A phenylalanine on a short helix is the most distinctive residue of this site on a helix-turn-helix domain protein from Gracilinema caldarium. Near it lie a proline, several leucines and a long C-terminal helix bearing both nonpolar and charged side chains. The binder is a 76-residue minibinder with three helices.

Target sequence: MMENELLNLLGHNIRQTRIEKGLSQYGLALKTGMAANSINDIENGKRWVSAKSLSRIANALEVEPYIFLLPKSFRINDGITSIKLYDDEMIKAIQSAIKEVRKRYNIDSDS

Starting binder: MSREEVRREIRRFAREAAERLFEAAERGGPDGLFEALGEIFLEASRRFPDYAPEFFREFAAQLRAFPRRLRRRRRR

Backbone model:
């Protein structure tokens, strides 16, 4: 069972990222192929999303999926701009390592 | 608590977190991976709120090293 704190964090980060990218909930729904009420429910912390849906949202917002999982205390700035971490090279290293884990451990569902 | 003690705890936590992430990915695929990642970030933020750079550096290092150590494919 997913903790409410994690659900709220995910929804908040998606909403903030969407607003910063200038998209309405309807606009995000169109880009992802998801229902608008599903986007609204996710942003309000009412449900978790599958990894596939999370990736679709991330792609539509032009960010990496892990951004939505970052706690506020791990962000340098929570102002009007994008969520930014401390060192882009470290972030790229984490992204590459996570991508390798996904590839190695059967995260390619079609194969 | 000294900076060295905190760094040692971060290193230990990051190693355990990498193991959790791999196990969650193996057990639950992409869904397990992202759920575990979110839990790890929340736990790290609660325990080491002022040490995010150190945590991310260690976590990344452990994630890159862990697949190589999983099978012990090469020995020296």
């Amino acid at each position: 069972m997913m903790e409410n704190e994690l659900l709220n964090l995910l929804g908040h980060n998606i909403r903030q990222t969407r607003i910063e990218k200038g998209l309405s909930q309807y606009g995000l729904a169109l880009k992802t192929g998801m229902a608008a009420n599903s986007i609204n429910d996710i942003e309000n912390g009412k449900r978790w999303v599958s990894a596939k849906s999370l990736s679709r949202i991330a792609n539509a917002l032009e960010v990496e999926p892990y951004i939505f999982l970052l706690p506020k205390s791990f962000r340098i700035n929570d102002g009007i701009t994008s969520i930014k971490l401390y060192d882009d090279e470290m972030i790229k290293a984490i992204q590459s390592a996570i991508k390798e884990v996904r590839k190695r451990y059967n995260i390619d569902s079609d194969s | 608590m000294s900076r060295e003690e905190v760094r040692r705890e971060i290193r230990r936590f990051a190693r355990e977190a990498a193991e959790r992430l791999f196990e969650a990915a193996e057990r639950g695929g992409p869904d397990g991976l992202f759920e575990a990642l979110g839990e790890i970030f929340l736990e790290a933020s609660r325990r080491f709120p002022d040490y995010a750079p150190e945590f991310f550096r260690e976590f990344a290092a452990q994630l890159r090293a862990f697949p190589r150590r999983l099978r012990r494919r090469r020995r020296r």

All structures and outcomes described here are predictions from modelling, and none has been checked by experiment. Substitutions are always in the binder, and each mutant is built on and compared with the current lead, initially the starting design.

## Mutant 1: positions 42 and 57

Leu42 to Met with Arg57 to Met is predicted to bind worse. Leu42, on helix 2, rests against the target's Glu5, Leu6, Leu9 and Pro71. Methionine keeps only Glu5 and Leu6, and the binder's Arg46 loses its salt bridge to Glu5. Position 57 makes no lasting contact in either form, so the poorer fit at 42 is the likelier cause.

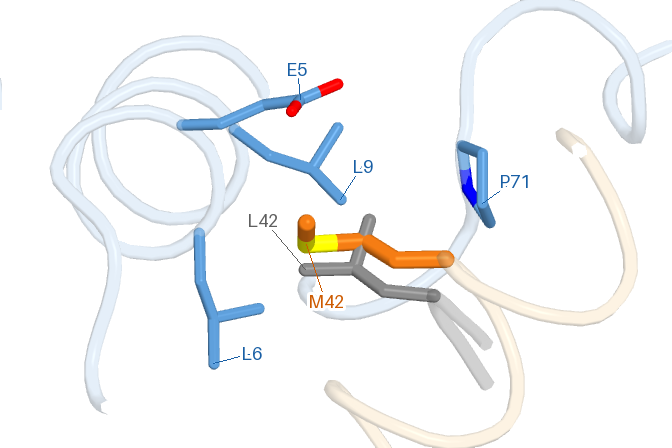
Leu42 to Met beside target Glu5, Leu6, Leu9 and Pro71, with the old side chain gray, the new one orange and target residues blue. These views use one predicted model apiece and draw its polar contacts as dashes; the description keeps to bonds found in a majority of the models.

## Mutant 2: positions 6, 53 and 67

With Val6 to Leu, Pro53 to Glu and Pro67 to Ala, computed binding is essentially unchanged. Position 6 stays clear of the target. On helix 3, Glu53 gains contact with the target's Tyr86, while Ala67 gives up proline's faint touch on Arg104. These changes appear peripheral, and none is kept.

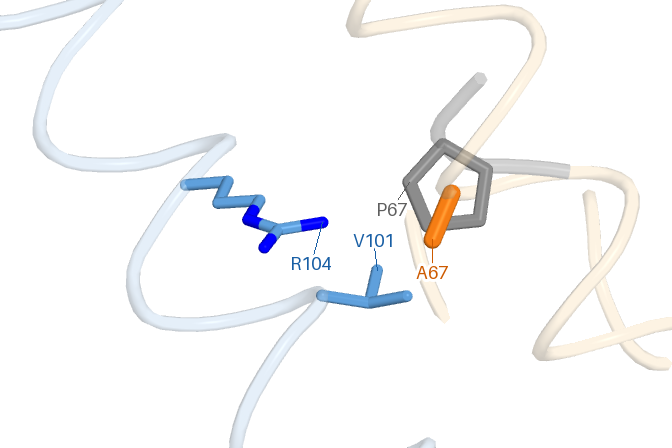
Pro67 to Ala, with target Val101 and Arg104.

## Mutant 3: positions 34, 42 and 45

Computed binding goes down for Phe34 to Val, Leu42 to Phe and Ser45 to Asn, all on helix 2. The smaller Val34 holds the target's Ala51 and Leu54 and meets Trp48, but loses Pro65 and Leu69. Phe42 retains only Glu5. Asn45 adds a hydrogen bond to the target's Ser73, which may be too little to offset the lost nonpolar packing.

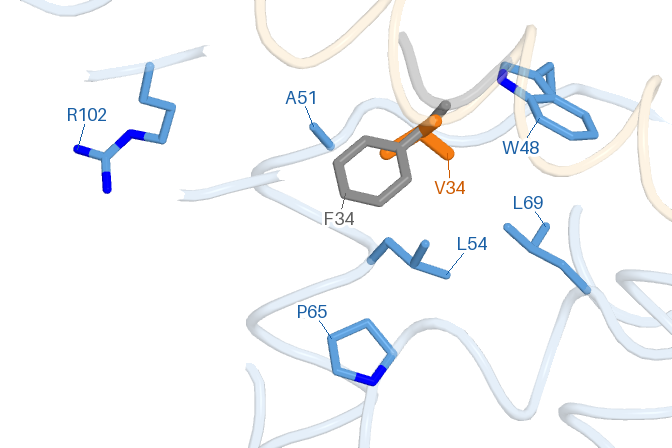
Phe34 to Val, with target Trp48, Ala51, Leu54, Pro65 and Leu69.

## Mutant 4: positions 26, 37 and 45

The mutant carrying Glu26 to Leu, Leu37 to Ile and Ser45 to Trp is predicted to bind far worse. It has no reliably modelled placement, so its contacts are unknown. In the current lead, Glu26 meets the target's Tyr105, Leu37 meets Leu69, and Ser45 sits against Pro71 and Phe74. Tryptophan may well overfill the serine's space, although the other substitutions could contribute.

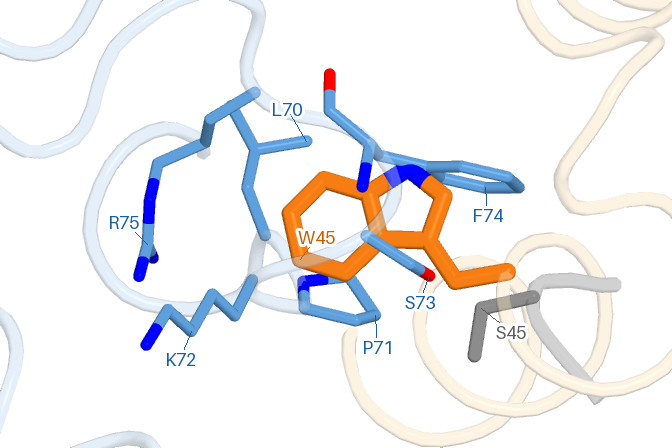
Ser45 to Trp laid onto the earlier design's pose, with target Leu70 through Arg75.

## Mutant 5: positions 41 and 42

Phe41 to Leu together with Leu42 to Ile lowers predicted binding. The Phe41 ring covers the target's Leu69, Leu70 and Pro71, whereas leucine misses Leu70. Ile42 loses Pro71, and the binder's Phe56 also parts from the target's Leu70. Both substitutions preserve hydrophobicity, which suggests that this surface is sensitive to shape as well.

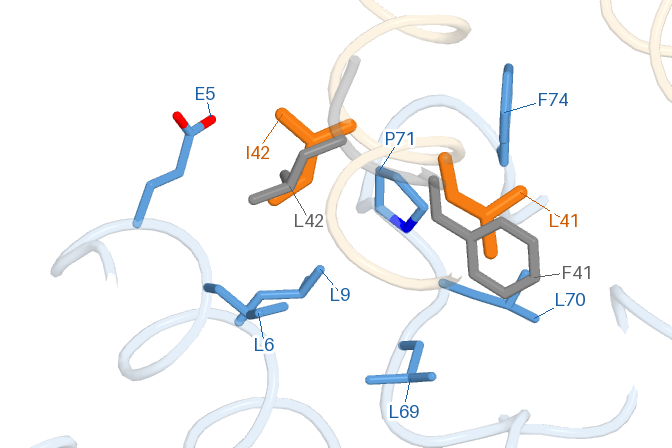
Leu42 to Ile and Phe41 to Leu, with target Glu5, Leu6, Leu9, Leu69, Leu70, Pro71 and Phe74.

## Mutant 6: positions 42 and 67

Leu42 to Phe combined with Pro67 to Ala is expected to bind worse. Phe42 again touches only the target's Glu5, and the salt bridge from the binder's Arg46 disappears. Ala67 grazes the target's Ser96 and Glu100, while the binder's Ala60 reaches Met90 and its Arg71 pairs with Glu100. Since Ala67 is tolerated in mutant 2, suspicion falls on a rigid ring fitting poorly at 42.

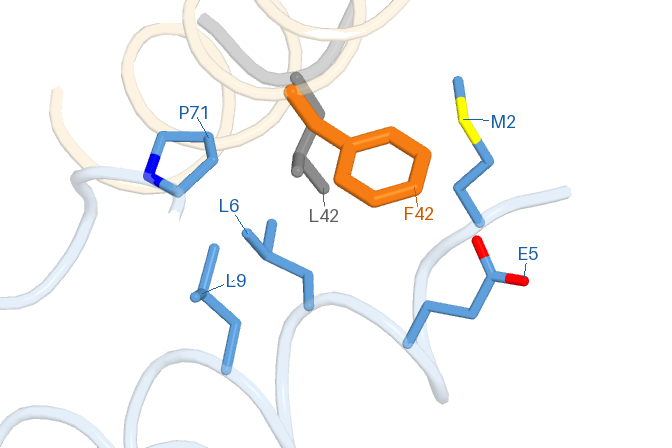
Leu42 to Phe, with target Met2, Glu5, Leu6, Leu9 and Pro71.

## Mutant 7: positions 26 and 63

Glu26 to Asp and Leu63 to Met leave predicted binding about where it was. Asp26, on helix 1, still meets the target's Tyr105, and Met63, on helix 3, still meets Ala97. Each replacement conserves both chemistry and partner. The current lead is retained.

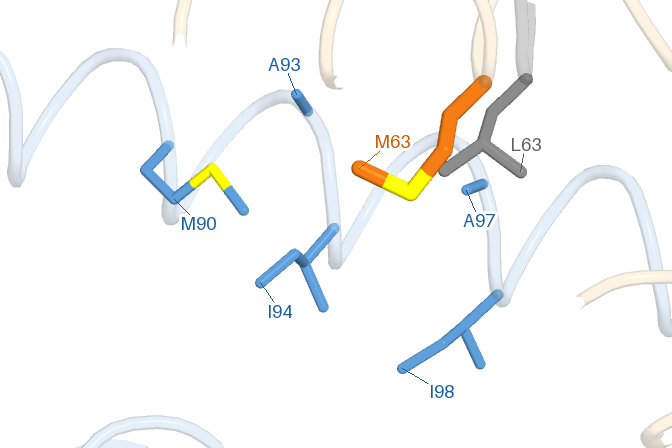
Leu63 to Met, with target Met90, Ala93, Ile94, Ala97 and Ile98.

## Mutant 8: positions 38, 57 and 64

Computed binding falls sharply with Gly38 to Leu, Arg57 to Met and Arg64 to Trp. No dependable complex emerges. In the current lead, Gly38 on helix 2 just brushes the target's Leu6 and Leu69, Arg64 brushes Ala93, and Arg57 has no stable partner. A glycine facing the target can permit a close approach that leucine would obstruct, but the bulk of Trp64 is another possible cause.

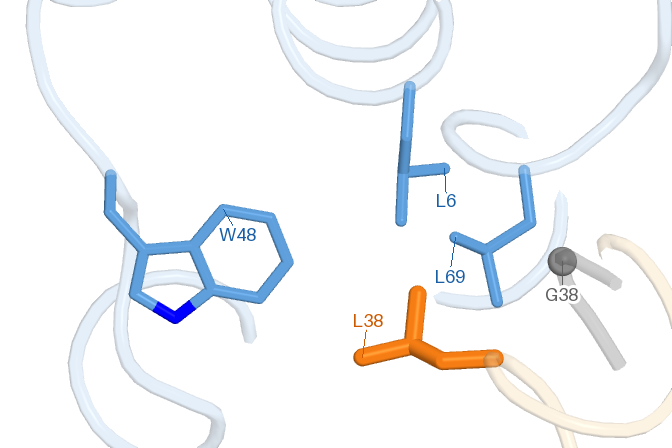
Gly38 to Leu, with target Leu6, Trp48 and Leu69.

## Mutant 9: positions 55, 56 and 60

Phe55 to Val, Phe56 to Met and Ala60 to Pro, all on helix 3, give a mutant predicted to bind better. Val55 preserves contact with the target's Phe74. Where Phe56 lies on the target's Leu70 and Phe74, the flexible Met56 spans Phe74, Tyr86 and Met90. Pro60 settles against Glu89 and Met90, whereas alanine only skims Met90 and Ala93. The binder's Phe41 also gains the target's Tyr66.

Shedding aromatic bulk may let helix 3 sit more closely against the target's long helix, though no single substitution can be credited. This mutant becomes the current lead.

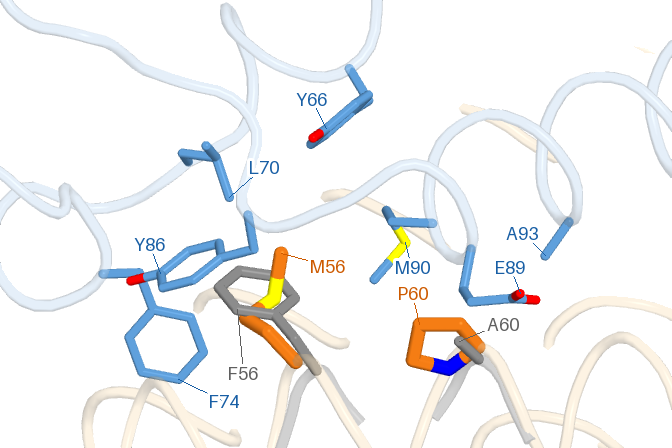
Phe56 to Met and Ala60 to Pro, with the old binder laid onto the new pose and target Tyr66, Leu70, Phe74, Tyr86, Glu89, Met90 and Ala93 drawn.

## Mutant 10: positions 45 and 52

Ser45 to Gln with Ala52 to Met is predicted to bind much worse. Gln45 hydrogen-bonds to the target's Ser73, including its backbone, but leaves Phe74. Met52 keeps Phe74, and the binder's Pro53 gains Tyr86. However, the binder's Phe41, Val55 and Arg64 lose Tyr66, Phe74 and Ala93, respectively. Longer side chains around the target's Phe74 may wedge the surfaces apart.

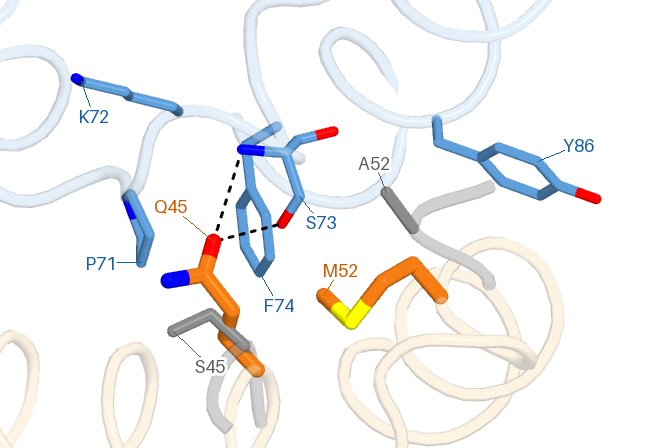
Ser45 to Gln and Ala52 to Met, with target Pro71, Lys72, Ser73, Phe74 and Tyr86.

## Mutant 11: positions 26 and 44

For Glu26 to Tyr and Ala44 to Met, computed binding goes down. In the current lead, Glu26 only grazes the target's Arg104 and Tyr105, while Tyr26 lies against Arg104. Position 44 contacts the target's Phe74 as either residue. These contacts do not explain the decline, although crowding near Phe74 is conceivable.

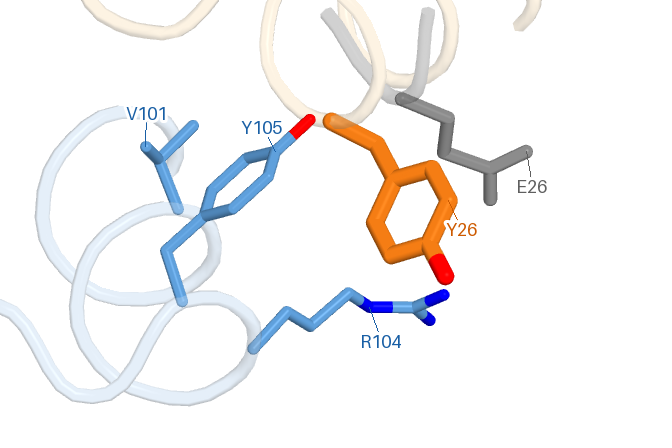
Glu26 to Tyr, with target Val101, Arg104 and Tyr105.

## Mutant 12: positions 31 and 52

Asp31 to Trp and Ala52 to Ile bring a large drop in predicted binding. The mutant cannot be positioned with confidence. Asp31, early in helix 2, hydrogen-bonds to the backbone of the target's Ala51, a role that tryptophan's bulky ring is unlikely to fill. Isoleucine also puts a branched side chain where alanine meets the target's Phe74. Either could be responsible.

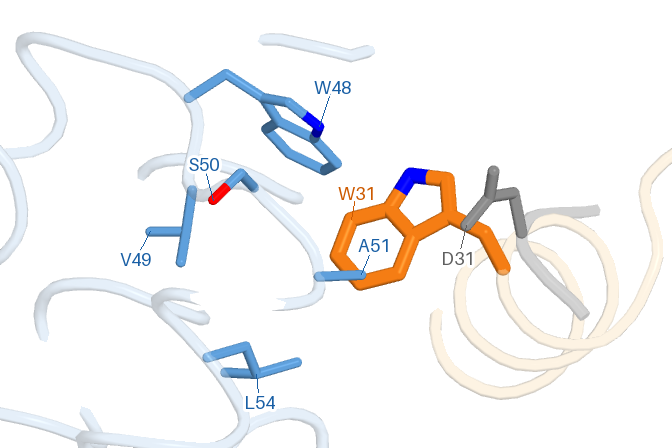
Asp31 to Trp, with target Trp48, Val49, Ser50, Ala51 and Leu54.

## Mutant 13: positions 41 and 52

The pairing of Phe41 to Leu with Ala52 to Pro is predicted to bind worse. Phe41 now reaches the target's Tyr66, Leu69, Leu70, Pro71 and Met90. Leucine picks up Phe74 but loses Tyr66, Leu70 and Met90, while Pro52 maintains alanine's contact with Phe74. As in mutant 5, leucine seems unable to cover the area of the ring.

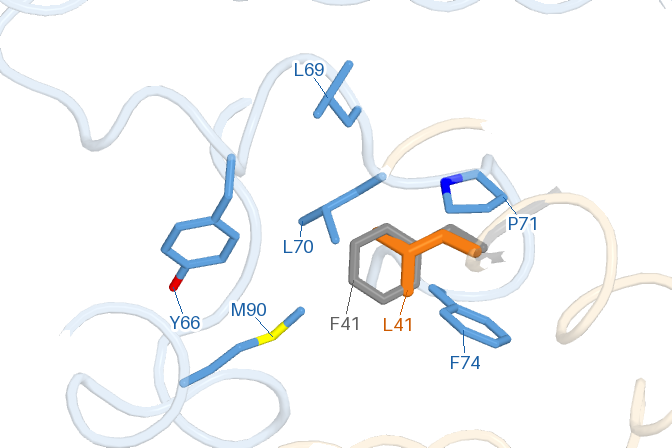
Phe41 to Leu, with target Tyr66, Leu69, Leu70, Pro71, Phe74 and Met90.

## Mutant 14: positions 27, 35 and 45

Predicted binding declines with Arg27 to Lys, Glu35 to Asp and Ser45 to Ala. Position 27 has no persistent partner either way. The shorter Asp35 loses glutamate's contact with the target's Met2 and only skims Met1 and Leu6. Ala45 keeps Pro71 and Phe74, so bulk cannot explain every result at this position. Reduced reach at 35 or the missing hydroxyl at 45 may matter.

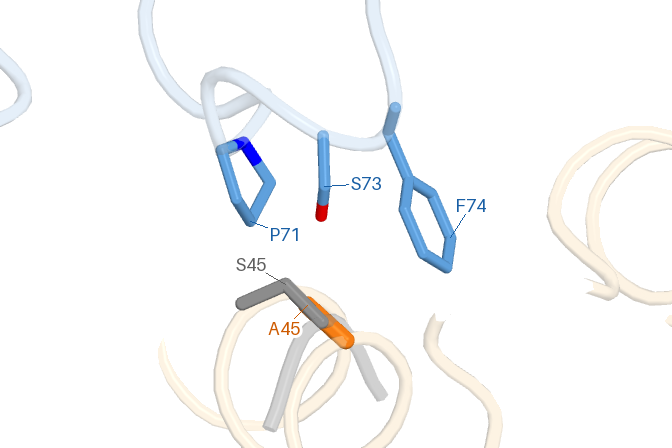
Ser45 to Ala, with target Pro71, Ser73 and Phe74.

## Mutant 15: positions 22 and 30

Computed binding goes up with Phe22 to Tyr and Pro30 to Glu. On helix 1, Tyr22 keeps the target's Ala97 and adds Glu100, a polar neighbor suited to a hydroxyl-bearing ring. At the start of helix 2, Glu30 trades proline's contact with Ile107 for packing on the target's Ile98 and a salt bridge to Arg102, while the binder's Leu33 loses Ile98. The charge pair is a plausible source of the gain, but is not tested alone. Both substitutions pass into the current lead.

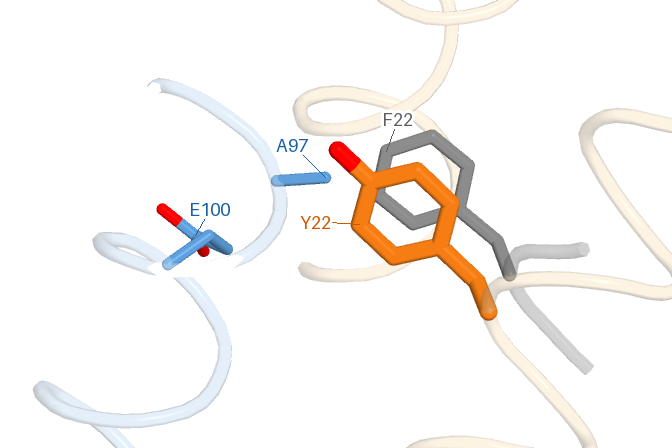
Phe22 to Tyr, with target Ala97 and Glu100.

## Mutant 16: positions 26 and 34

Glu26 to Phe with Phe34 to Ile makes no appreciable difference to predicted binding. Phe26 extends glutamate's contact with the target's Tyr105 to Val101 and Arg104, and its backbone hydrogen-bonds to Tyr105. Ile34 holds Ala51, Leu54 and Leu69 but loses Pro65 and Ile98. Gain and loss may cancel, and neither substitution is adopted.

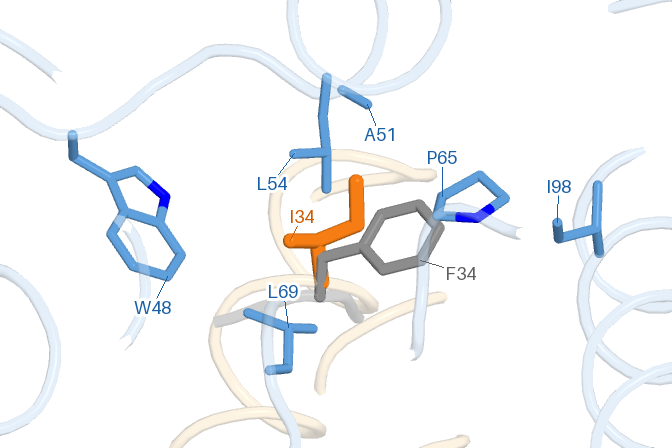
Phe34 to Ile, with target Trp48, Ala51, Leu54, Pro65, Leu69 and Ile98.

## Mutant 17: positions 41 and 60

With Phe41 to Ala and Pro60 to Ala, the design is predicted to bind worse. Ala41 touches only the target's Pro71 and Phe74, and Ala60 keeps Met90 but loses Glu89. Contacts shift along helix 2: the binder's Leu37 and Ser45 lose Leu69 and Phe74, while its Leu33 and Phe34 gain Ile98 and Tyr66. Removing the central ring probably leaves a gap that this rearrangement cannot fill.

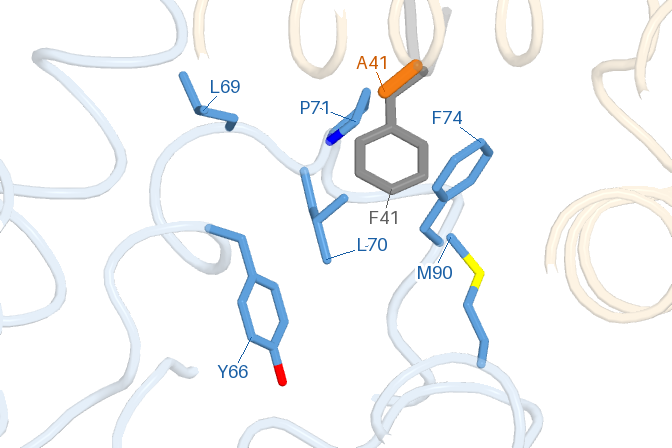
Phe41 to Ala, with target Tyr66, Leu69, Leu70, Pro71, Phe74 and Met90.

## Mutant 18: positions 30 and 42

Glu30 to Pro and Leu42 to Ile reduce computed binding. Pro30 merely grazes the target's Ala51, giving up Ile98 and the salt bridge to Arg102, and the binder's Ala25 loses Val101. Ile42 keeps the target's Glu5, Leu6 and Leu9 and adds Met2. The visible losses therefore point toward position 30, consistent with mutant 15.

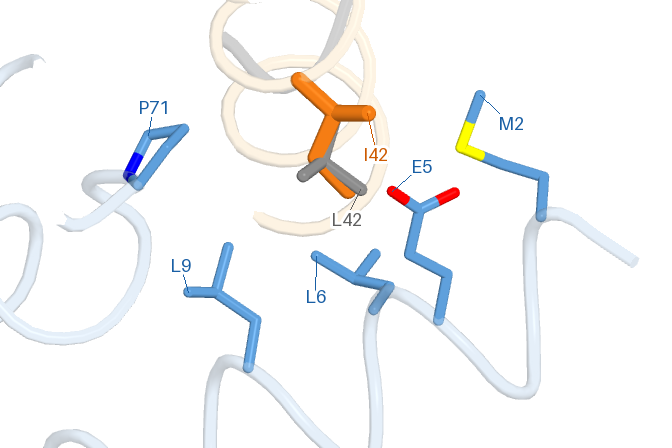
Leu42 to Ile, with target Met2, Glu5, Leu6, Leu9 and Pro71.

## What the predictions favor

The best design is mutant 15, which carries Phe22 to Tyr, Pro30 to Glu, Phe55 to Val, Phe56 to Met and Ala60 to Pro. It is predicted to bind better than the starting design, and its interface is modelled with confidence.

Final binder: MSREEVRREIRRFAREAAERLYEAAERGGEDGLFEALGEIFLEASRRFPDYAPEVMREFPAQLRAFPRRLRRRRRR

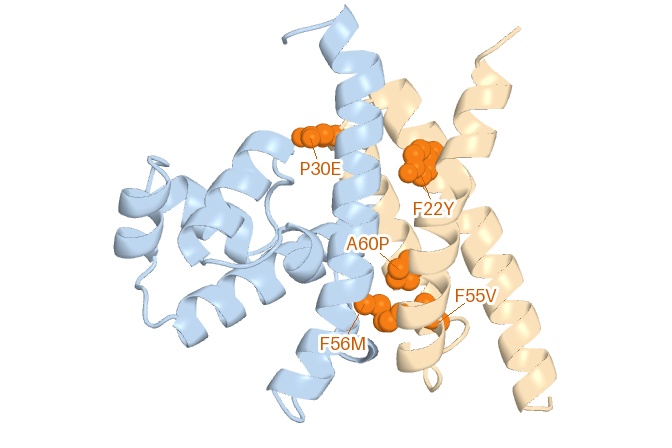
The final complex, with the target pale blue, the binder pale orange and side chains that differ from the start as orange spheres.

The predictions favor a nonpolar core on helix 2: an aromatic ring at 41 over the target's Tyr66, Leu69, Leu70, Pro71 and Met90, leucine at 42 against Leu6 and Leu9, and a sizeable hydrophobic residue at 34 against Ala51, Leu54 and Leu69. Around the target's Phe74 they favor the small Ala44, Ser45 and Ala52, with Val55, Met56 and Pro60 together extending the packing toward Tyr86, Glu89 and Met90. At the rim, the preferred design places Tyr22 by the target's Glu100, Glu30 opposite Arg102, Asp31 at the Ala51 backbone and Arg46 opposite Glu5.

Because substitutions are made in groups, these preferences are inferences. They argue against shrinking Phe41, replacing Leu42, or adding bulk at 31, at 38 or around the target's Phe74, even when a larger side chain offers new hydrogen bonds.